The target was a metal-binding protein from Clostridium, possibly a single domain of it: MYKIESHVVMTTTEDYIENYVDVPKFLGYCKKCDSYEKNWSCPEFNFDAKEFWEKYKYVYIIGTKVIFDKDVISGLGDMEVAKEQMQEALWKEKKVLMEKLWKLEEEYPGAISLSAGSCKLCKTCQRQMNNPCIHPDKMRYSIESIGGDVGKTLSQLLGIELQWAKDGKLPEYYTLVSGLLTNKGDIAIEF

The starting binder was a nanobody, numbered here sequentially along its chain: QVQLQESGGGLVQTGGSLRLSCKASGRISTFPLMAWSRQAPGKQREFVASINLRLGQAYYSGSVKGRFTVSRDNAKETVYLQMNDLKPEDSAVYYCAAVEKGKKDLIDLDFDYWGRGTQVTVSS

Predicted starting complex, target first:
């Protein structure tokens, strides 16, 4: 039904912060999100997001292209069925990616991953009930939750063209953008 | 075996401040989460605050939010609880706790390691 292509680019956190991070701007977008202050992986935080980036010397940006079969796209006689199939595939691949990133952290002590999107570990996040997170070792922040410009990262750093749903057509692929923050510049990432 | 030792408790007047310390026998960076709980005589132990040592986010119970601050000093292997604007209802034994790396979940605040506690008494 679909295939996966992985793209990895490393840069320094200094350069990434300078060119791709704007905490106030992206906090403004997060405030409009359904997950705002309802998910522990989403703002507001009681730490400084820029300082979070600055704890690490390198960021590896990982683009995971999920490329759908042309038959899925051309079968848009029922667009809602196609959307549901694409969403389910993306959900499955986000879970696979998350597990791979946790394993990568175990191989490189001191590294921390950045998830593709908000945390989905719980059906209902404990933040909604004003309770602490029950998965403190597994929850991760996304690039956008700590102020990173995912769109600019995708187009300018990964070199992947963003596809839009236009004129009743779904895009041929989506790209999940995740990362790994580390103080080591020689990590091999093979997904 | 991990050992946690609280200090900094004592007697203080209403409106006063105290800073509690929790020193770990190992590196605190190995724990995903460290926390403070408290127990007054005849009451159930209650969760006060926590800090995710990898991600930096802190949590505060409603009864202490805005008055208490949790922080850490990795060089000293210590987590702190700064308690301001103390009230008589804050009087309790305060316990430091930690979650071991790899714990599947933290249901019912079931921490893996606990300290012996330090007494805080807030007088009227």
């Amino acid at each position: 039904m679909y295939k996966i292509e992985s793209h990895v680019v490393m840069t320094t956190t200094e350069d990434y912060i300078e060119n791709y991070v704007d905490v106030p701007k992206f906090l403004g977008y997060c405030k409009k999100c359904d997950s705002y202050e309802k998910n522990w992986s989403c703002p507001e935080f009681n730490f400084d997001a820029k300082e979070f980036w600055e704890k690490y010397k390198y960021v590896y940006i990982i683009g995971t292209k999920v490329i759908f079969d042309k038959d899925v796209i051309s079968g848009l006689g029922d667009m809602e069925v196609a959307k549901e199939q694409m969403q389910e595939a993306l959900w499955k691949e986000k879970k696979v990616l998350m597990e791979k990133l946790w394993k990568l952290e175990e191989e490189y002590p001191g590294a921390i991953s950045l998830s593709a999107g908000s945390c989905k570990l719980c059906k209902t996040c404990q933040r909604q009930m004003n309770n602490p997170c029950i998965h403190p070792d597994k929850m991760r922040y996304s690039i956008e939750s700590i102020g990173g410009d995912v769109g600019k990262t995708l187009s300018q750093l990964l070199g992947i063209e963003l596809q839009w749903a236009k004129d009743g057509k779904l895009p041929e692929y989506y790209t999940l953008v995740s990362g790994l923050l580390t103080n080591k510049g020689d990590i091999a990432i093979e997904f | 075996q991990v050992q946690l030792q609280e200090s900094g408790g004592g007697l203080v007047q209403t409106g006063g401040s105290l800073r509690l310390s929790c020193k770990a026998s190992g590196r605190i960076s190995t724990f995903p989460l460290m926390a403070w709980s408290r127990q007054a005589p005849g009451k159930q132990r209650e969760f006060v605050a926590s800090i995710n040592l990898r991600l930096g986010q802190a949590y505060y119970s409603g009864s202490v939010k805005g008055r208490f601050t949790v922080s850490r000093d990795n060089a000293k292997e210590t987590v702190y609880l700064q308690m301001n604007d103390l009230k008589p209802e804050d009087s309790a034994v305060y316990y430091c706790a930690a979650v071991e790396k790899g714990k599947k979940d933290l249901i019912d605040l079931d921490f893996d390691y606990w300290g012996r506690g330090t007494q805080v008494t807030v007088s009227s």

All structures and binding changes described here are computational predictions rather than experimental observations.

## Variant 1

The binder carrying arginine in place of Ala58 in CDR2 and, in CDR3, arginine in place of Gly102, valine in place of Leu106 and alanine in place of Ile107 was predicted to outperform the starting design. It became the reference, the best design so far.

Arg102 kept the backbone hydrogen bond to target Asp137 and added packing, while binder Leu109 settled against target Ile134 and Pro136. Position 106, however, lost its backbone bond to Ile134. No single mutation could be credited.

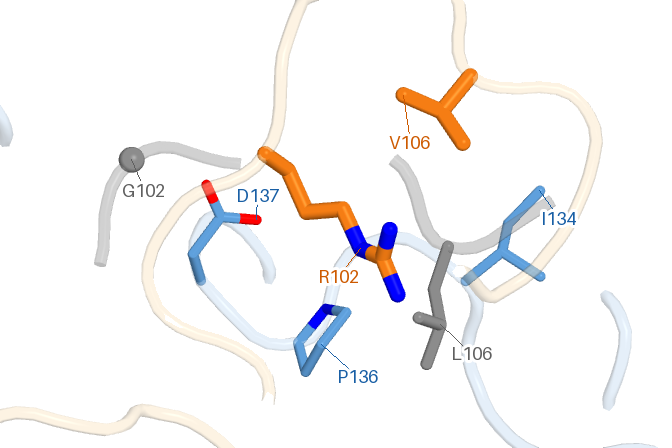
Val106 and Arg102 near target Ile134, Pro136 and Asp137, with the old binder superposed on the new pose (old side chains gray, new orange, target blue). Only one of the repeated predictions is pictured each time, with dashes for its possible hydrogen bonds; only those that persist from model to model count as bonds in the text.

## Variant 2

With isoleucine in place of Arg54, proline in place of Gly56, leucine in place of Tyr59 and aspartate in place of Val99, the variant was expected to bind less well than the reference.

In CDR2, Arg54 had formed a salt bridge with target Glu105 and a hydrogen bond to the backbone of target Ala111. Isoleucine can supply neither, and the pose shifted. Pro56 gained packing on target Phe47 and Phe52, apparently without compensating.

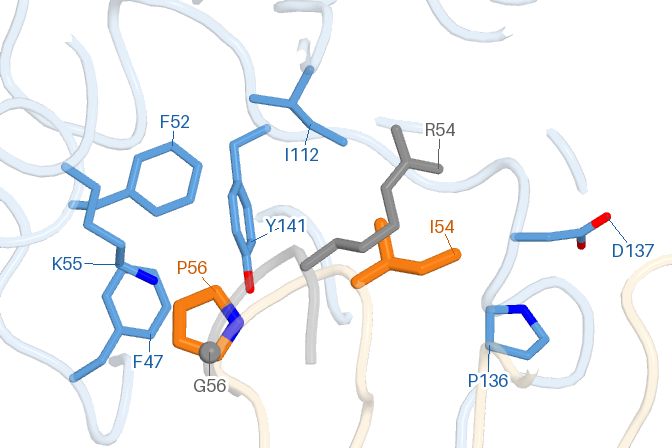
Ile54 and Pro56 with target Phe47, Phe52, Ile112 and Asp137.

## Variant 3

The model suggested that phenylalanine in place of Gln57 left affinity far lower than before.

This CDR2 residue exchanged packing on target Trp40 for packing on target Phe47, and binder Leu109 lost its contacts. The size of the penalty was not obvious from these changes, although a rigid ring may fit poorly where a flexible, polar amide had sat.

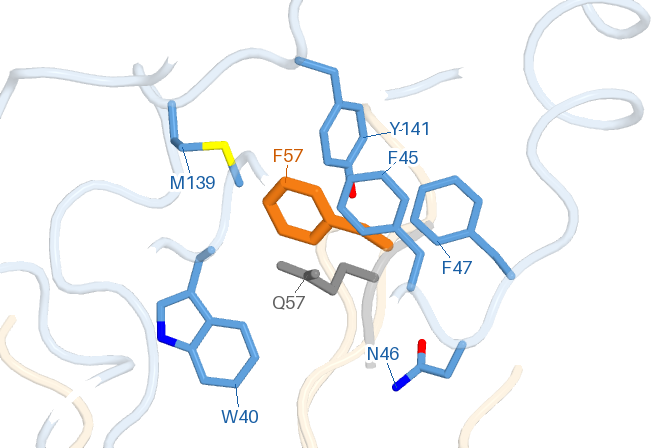
Phe57 with target Trp40, Asn46 and Phe47.

## Variant 4

The binder with arginine in place of Lys101, lysine in place of Arg102 and asparagine in place of Asp108 was predicted to underperform the reference.

Lys102 lacked the backbone bond and packing that arginine had made with target Asp137, so conserving the charge did not conserve the contacts. Binder Lys103 and Lys104 engaged target Ile134 while Leu109 withdrew, suggesting a rearranged CDR3.

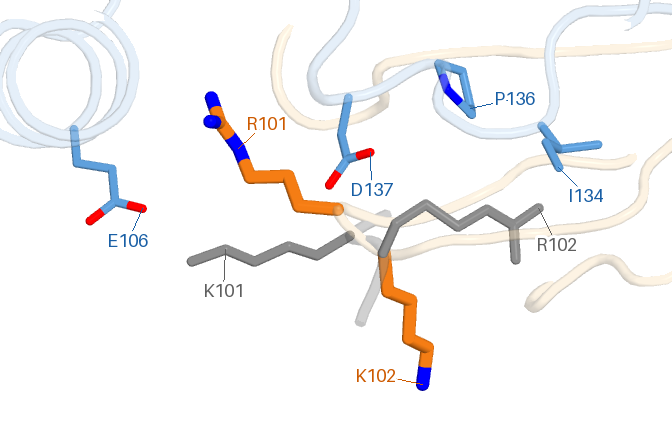
Lys102 and Arg101 with target Glu106, Pro136 and Asp137.

## Variant 5

For the variant with leucine in place of Arg54, glycine in place of Leu55, tryptophan in place of Tyr59 and glycine in place of Ala107, computed binding was much weaker.

It could not be placed reliably on the target. In the reference, Leu55 had nestled among target Phe52, Ile112, Met139 and Tyr141. Removing that hydrophobic side chain together with the polar bonds of Arg54 plausibly deprived CDR2 of its anchorage.

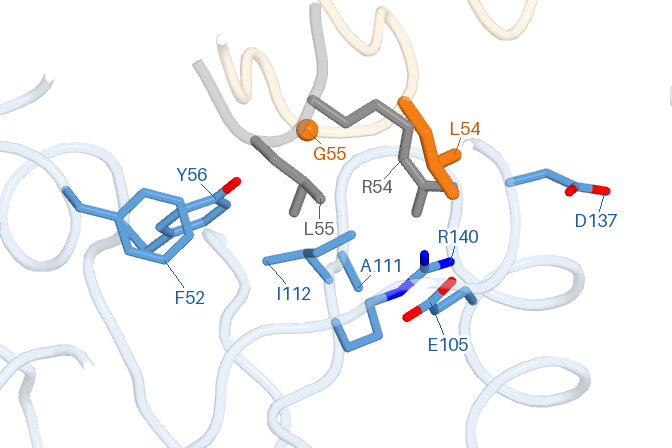
Positions 54 and 55, mutated to leucine and glycine, with target Phe52, Glu105, Ala111 and Ile112.

## Variant 6

According to the model, asparagine in place of Arg54, tyrosine in place of Gln57, phenylalanine in place of Val99 and isoleucine in place of Ala107 lowered affinity sharply.

Short, uncharged Asn54 retained packing on target Ile112 but lost the links to Glu105 and Ala111. Tyr57 still lay against target Trp40, and Phe99 reached target Pro136 and Asp137. Either the missing arginine or another ring at position 57 could have been responsible.

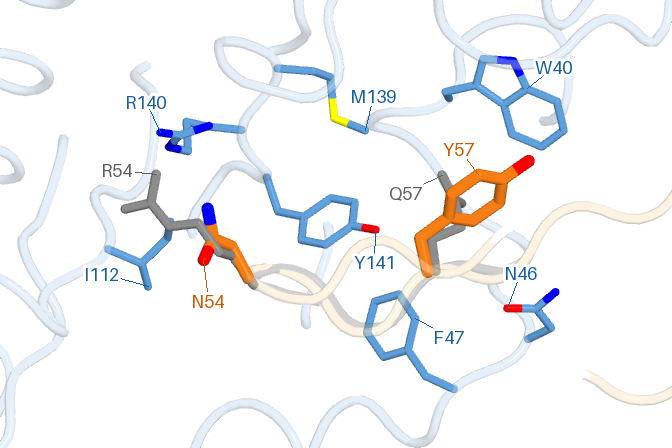
Asn54 and Tyr57 with target Trp40, Phe47 and Ile112.

## Variant 7

The binder carrying valine in place of Lys104 was predicted to match the reference, which was retained.

The lysine had only grazed target Lys138, whereas valine packed on target Pro136 and formed a backbone bond with Ile134. Binder Leu109 meanwhile lost its hold on those residues, so CDR3 seemed to have traded comparable sets of contacts.

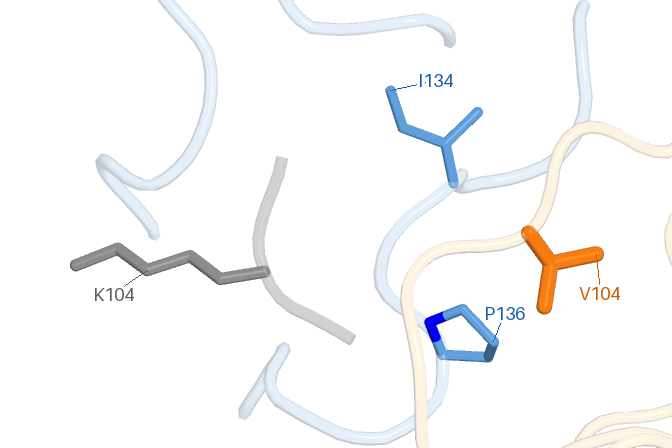
Val104 with target Ile134 and Pro136, the old binder superposed on the new pose.

## Variant 8

With lysine in place of Pro32, threonine in place of Arg58, phenylalanine in place of Tyr59 and phenylalanine in place of Leu109, expected binding was far poorer.

In CDR1, Lys32 gained a salt bridge to target Asp137, and in CDR2, Thr58 added a hydrogen bond to target Asn46. However, the pose shifted, position 109 left target Pro136, and binder Arg102 lost its backbone bond to Asp137. The local gains may have come at the expense of overall fit.

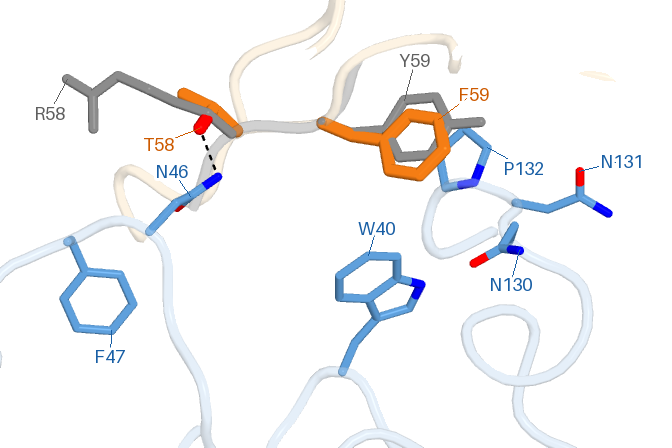
Phe59 and Thr58 with target Trp40, Asn46 and Pro132.

## Variant 9

The model indicated that isoleucine in place of Asn52, isoleucine in place of Lys101, glycine in place of Arg102 and leucine in place of Lys104 left affinity much reduced.

Asn52, in CDR2, had hydrogen-bonded to the backbone of target Pro136, against which isoleucine could only pack. Position 102 also lost its bond to target Asp137. Polar attachment to this loop was thus diminished at two points, a possible cause of the decline.

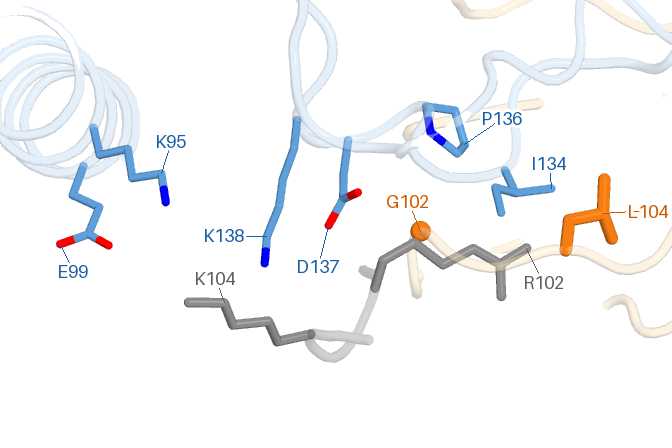
Gly102 and Leu104 with target Ile134, Pro136 and Asp137.

## Variant 10

The binder with glycine in place of Lys104, histidine in place of Asp108 and isoleucine in place of Leu109 was predicted to perform about as well as the reference, and was not adopted.

Ile109 preserved the hydrophobic packing on target Ile134 and Pro136. The other two positions scarcely engaged the target before or after, which probably explained the tolerance.

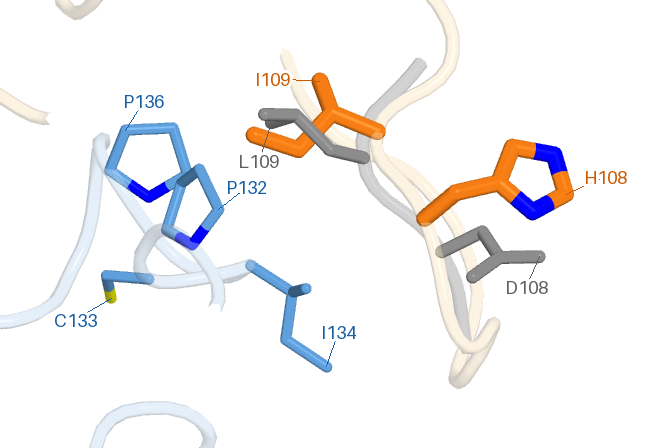
Ile109 and His108 with target Pro132, Ile134 and Pro136.

## Variant 11

The variant with methionine in place of Asp105 was expected to bind better, and became the reference.

The CDR3 aspartate had made no stable contact, whereas methionine packed on target Leu121, His135 and Lys138. Its long, flexible, nonpolar side chain probably covered surface that a short carboxylate could not. Binder Gln57 and Lys101 also gained contacts.

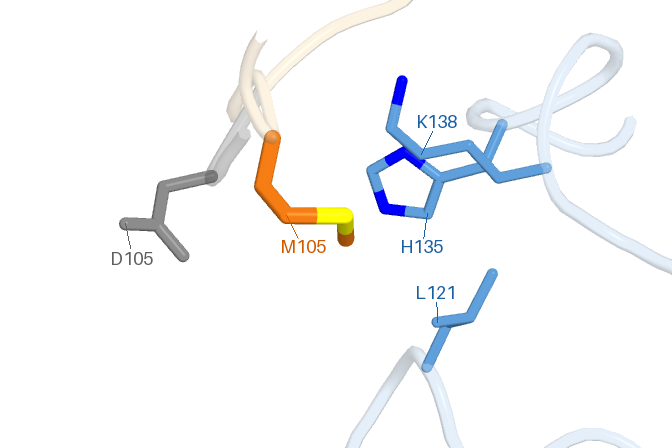
Met105 with target Leu121, His135 and Lys138.

## Variant 12

The model suggested that arginine in place of Lys101 left affinity about where it was, and the reference stood.

Lysine had formed a salt bridge with target Glu106, while arginine merely brushed target Asp137. That bridge therefore appeared to contribute little, as is common for exposed charge pairs.

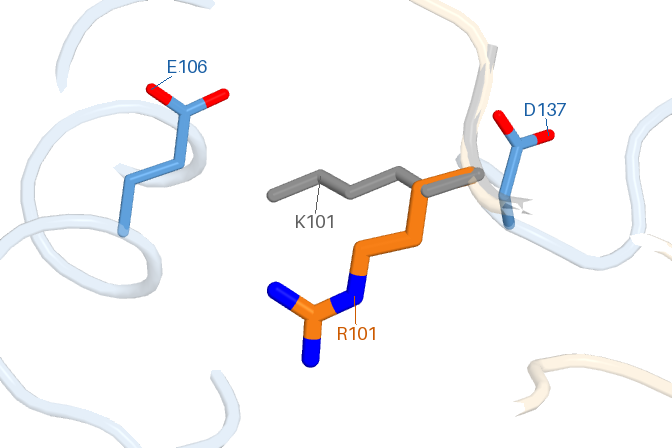
Arg101 with target Glu106 and Asp137.

## Variant 13

The binder carrying lysine in place of Asn52, glycine in place of Arg54, phenylalanine in place of Leu55 and isoleucine in place of Leu109 was predicted to fall far short of the reference.

No dependable binding pose emerged. Since Ile109 had been tolerated earlier, the likelier cause lay in CDR2, which lost the side chains bonding to target Pro136, Glu105 and Ala111 and received a bulkier residue at its hydrophobic site.

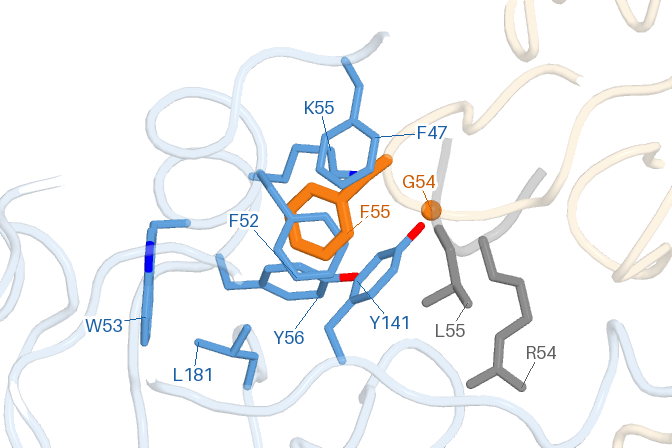
Phe55 and Gly54 with target Phe47, Phe52 and Tyr141, the variant superposed on the earlier pose.

## Variant 14

With alanine in place of Gly56, glycine in place of Arg102 and tyrosine in place of Phe111, computed binding improved, and this variant became the reference.

The added methyl of Ala56 packed on target Phe47. Gly102, a return to the starting residue, kept the backbone bond to target Asp137, and binder Arg54 gained a salt bridge to that aspartate, perhaps because the competing arginine was gone. Tyr111 made no lasting contact. The individual contributions remained unresolved.

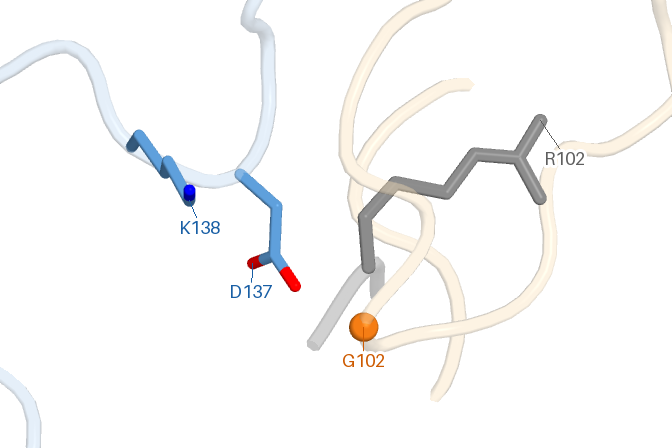
Gly102, replacing arginine, with target Asp137 and Lys138.

## Variant 15

In the model, methionine in place of Asn52, isoleucine in place of Arg54, isoleucine in place of Tyr59 and threonine in place of Gly102 greatly lowered affinity.

The new CDR2 residues all packed on the target, and Thr102 added a hydrogen bond to target Asp137. Both salt bridges of Arg54 disappeared, however, as did the bonds to the target backbone at Ala111 and Pro136. Nonpolar contact seemed a poor substitute for these interactions.

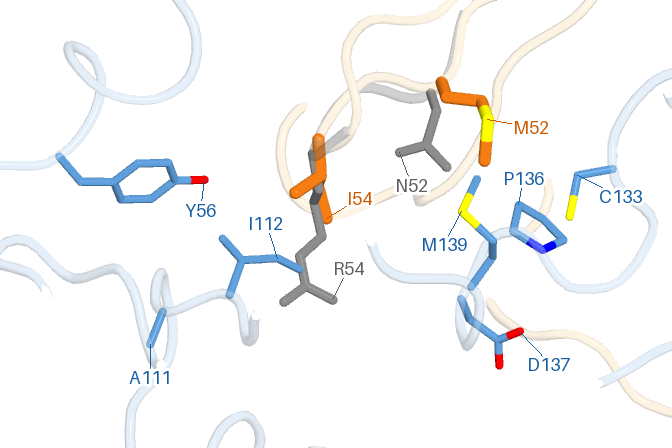
Ile54 and Met52 with target Ala111, Ile112, Pro136 and Asp137.

## Variant 16

The binder with asparagine in place of Arg54, isoleucine in place of Leu55 and isoleucine in place of Val106 was predicted to underperform the reference by a wide margin.

Ile55 kept leucine's packing partners but lost the backbone bond to target Tyr141. Asn54 made only glancing contact, again implicating the loss of arginine. Ile106 disengaged, and binder Met105 took over its backbone bond to target Ile134.

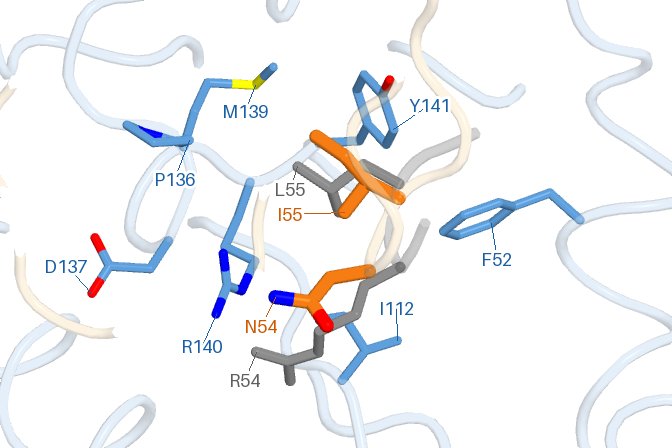
Ile55 and Asn54 with target Ile112, Asp137, Met139 and Tyr141.

## Variant 17

For the variant with leucine in place of Arg58, histidine in place of Tyr59, aspartate in place of Gly102 and glutamine in place of Lys104, expected binding was much worse.

Asp102 brought a negative charge near target Glu106 and Asp137, where repulsion was likely. Leu58 lost a hydrogen bond to the backbone of target Asn46, while His59 still packed on target Trp40 and Pro132.

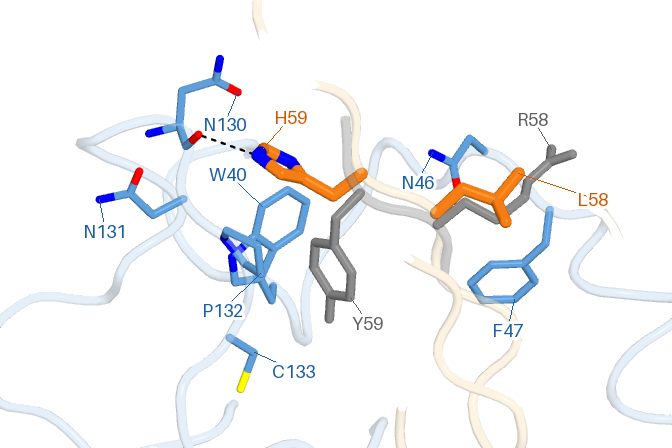
His59 and Leu58 with target Trp40, Asn46 and Pro132.

## The final design and the target's preferences

Variant 14 was the best overall, with a confidently modelled interface and far better predicted binding than the start. It carried the mutations to Ala56, Arg58, Met105, Val106, Ala107 and Tyr111.

Its sequence was: QVQLQESGGGLVQTGGSLRLSCKASGRISTFPLMAWSRQAPGKQREFVASINLRLAQRYYSGSVKGRFTVSRDNAKETVYLQMNDLKPEDSAVYYCAAVEKGKKMVADLDYDYWGRGTQVTVSS

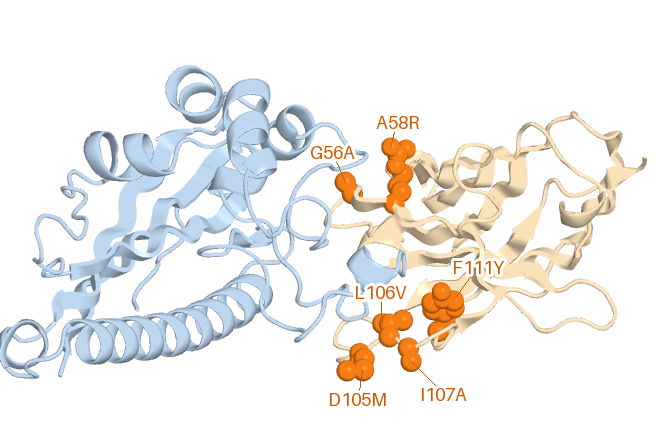
The final complex, with the target pale blue, the binder pale orange and side chains differing from the start as orange spheres.

The predictions favored a CDR2 that combined specific polar bonds with close packing. Binder position 54 was best served by arginine, reaching target Glu105, Asp137 and the Ala111 backbone. Asn52 supplied a hydrogen bond to target Pro136, Leu55 a hydrophobic fit against Ile112, Met139 and Tyr141, and Tyr59 an aromatic face for Trp40 and Pro132. Every variant replacing one of these four fared worse, although none was tested alone. Between them, the model favored a small Ala56 against target Phe47, with Gln57 and Arg58 bonding to Asn46.

In CDR3, the predictions favored backbone bonds from positions 102, 104 and 106 to the target loop spanning Ile134 to Asp137. Methionine at 105, which finally lay against target Ile134 and His135, was the only gain traced to a single mutation, while positions 101 and 104 tolerated some substitution. The model disfavored phenylalanine at 57 and, less certainly, negative charge at 102 and any exchange of the polar side chains at 52 and 54 for nonpolar ones.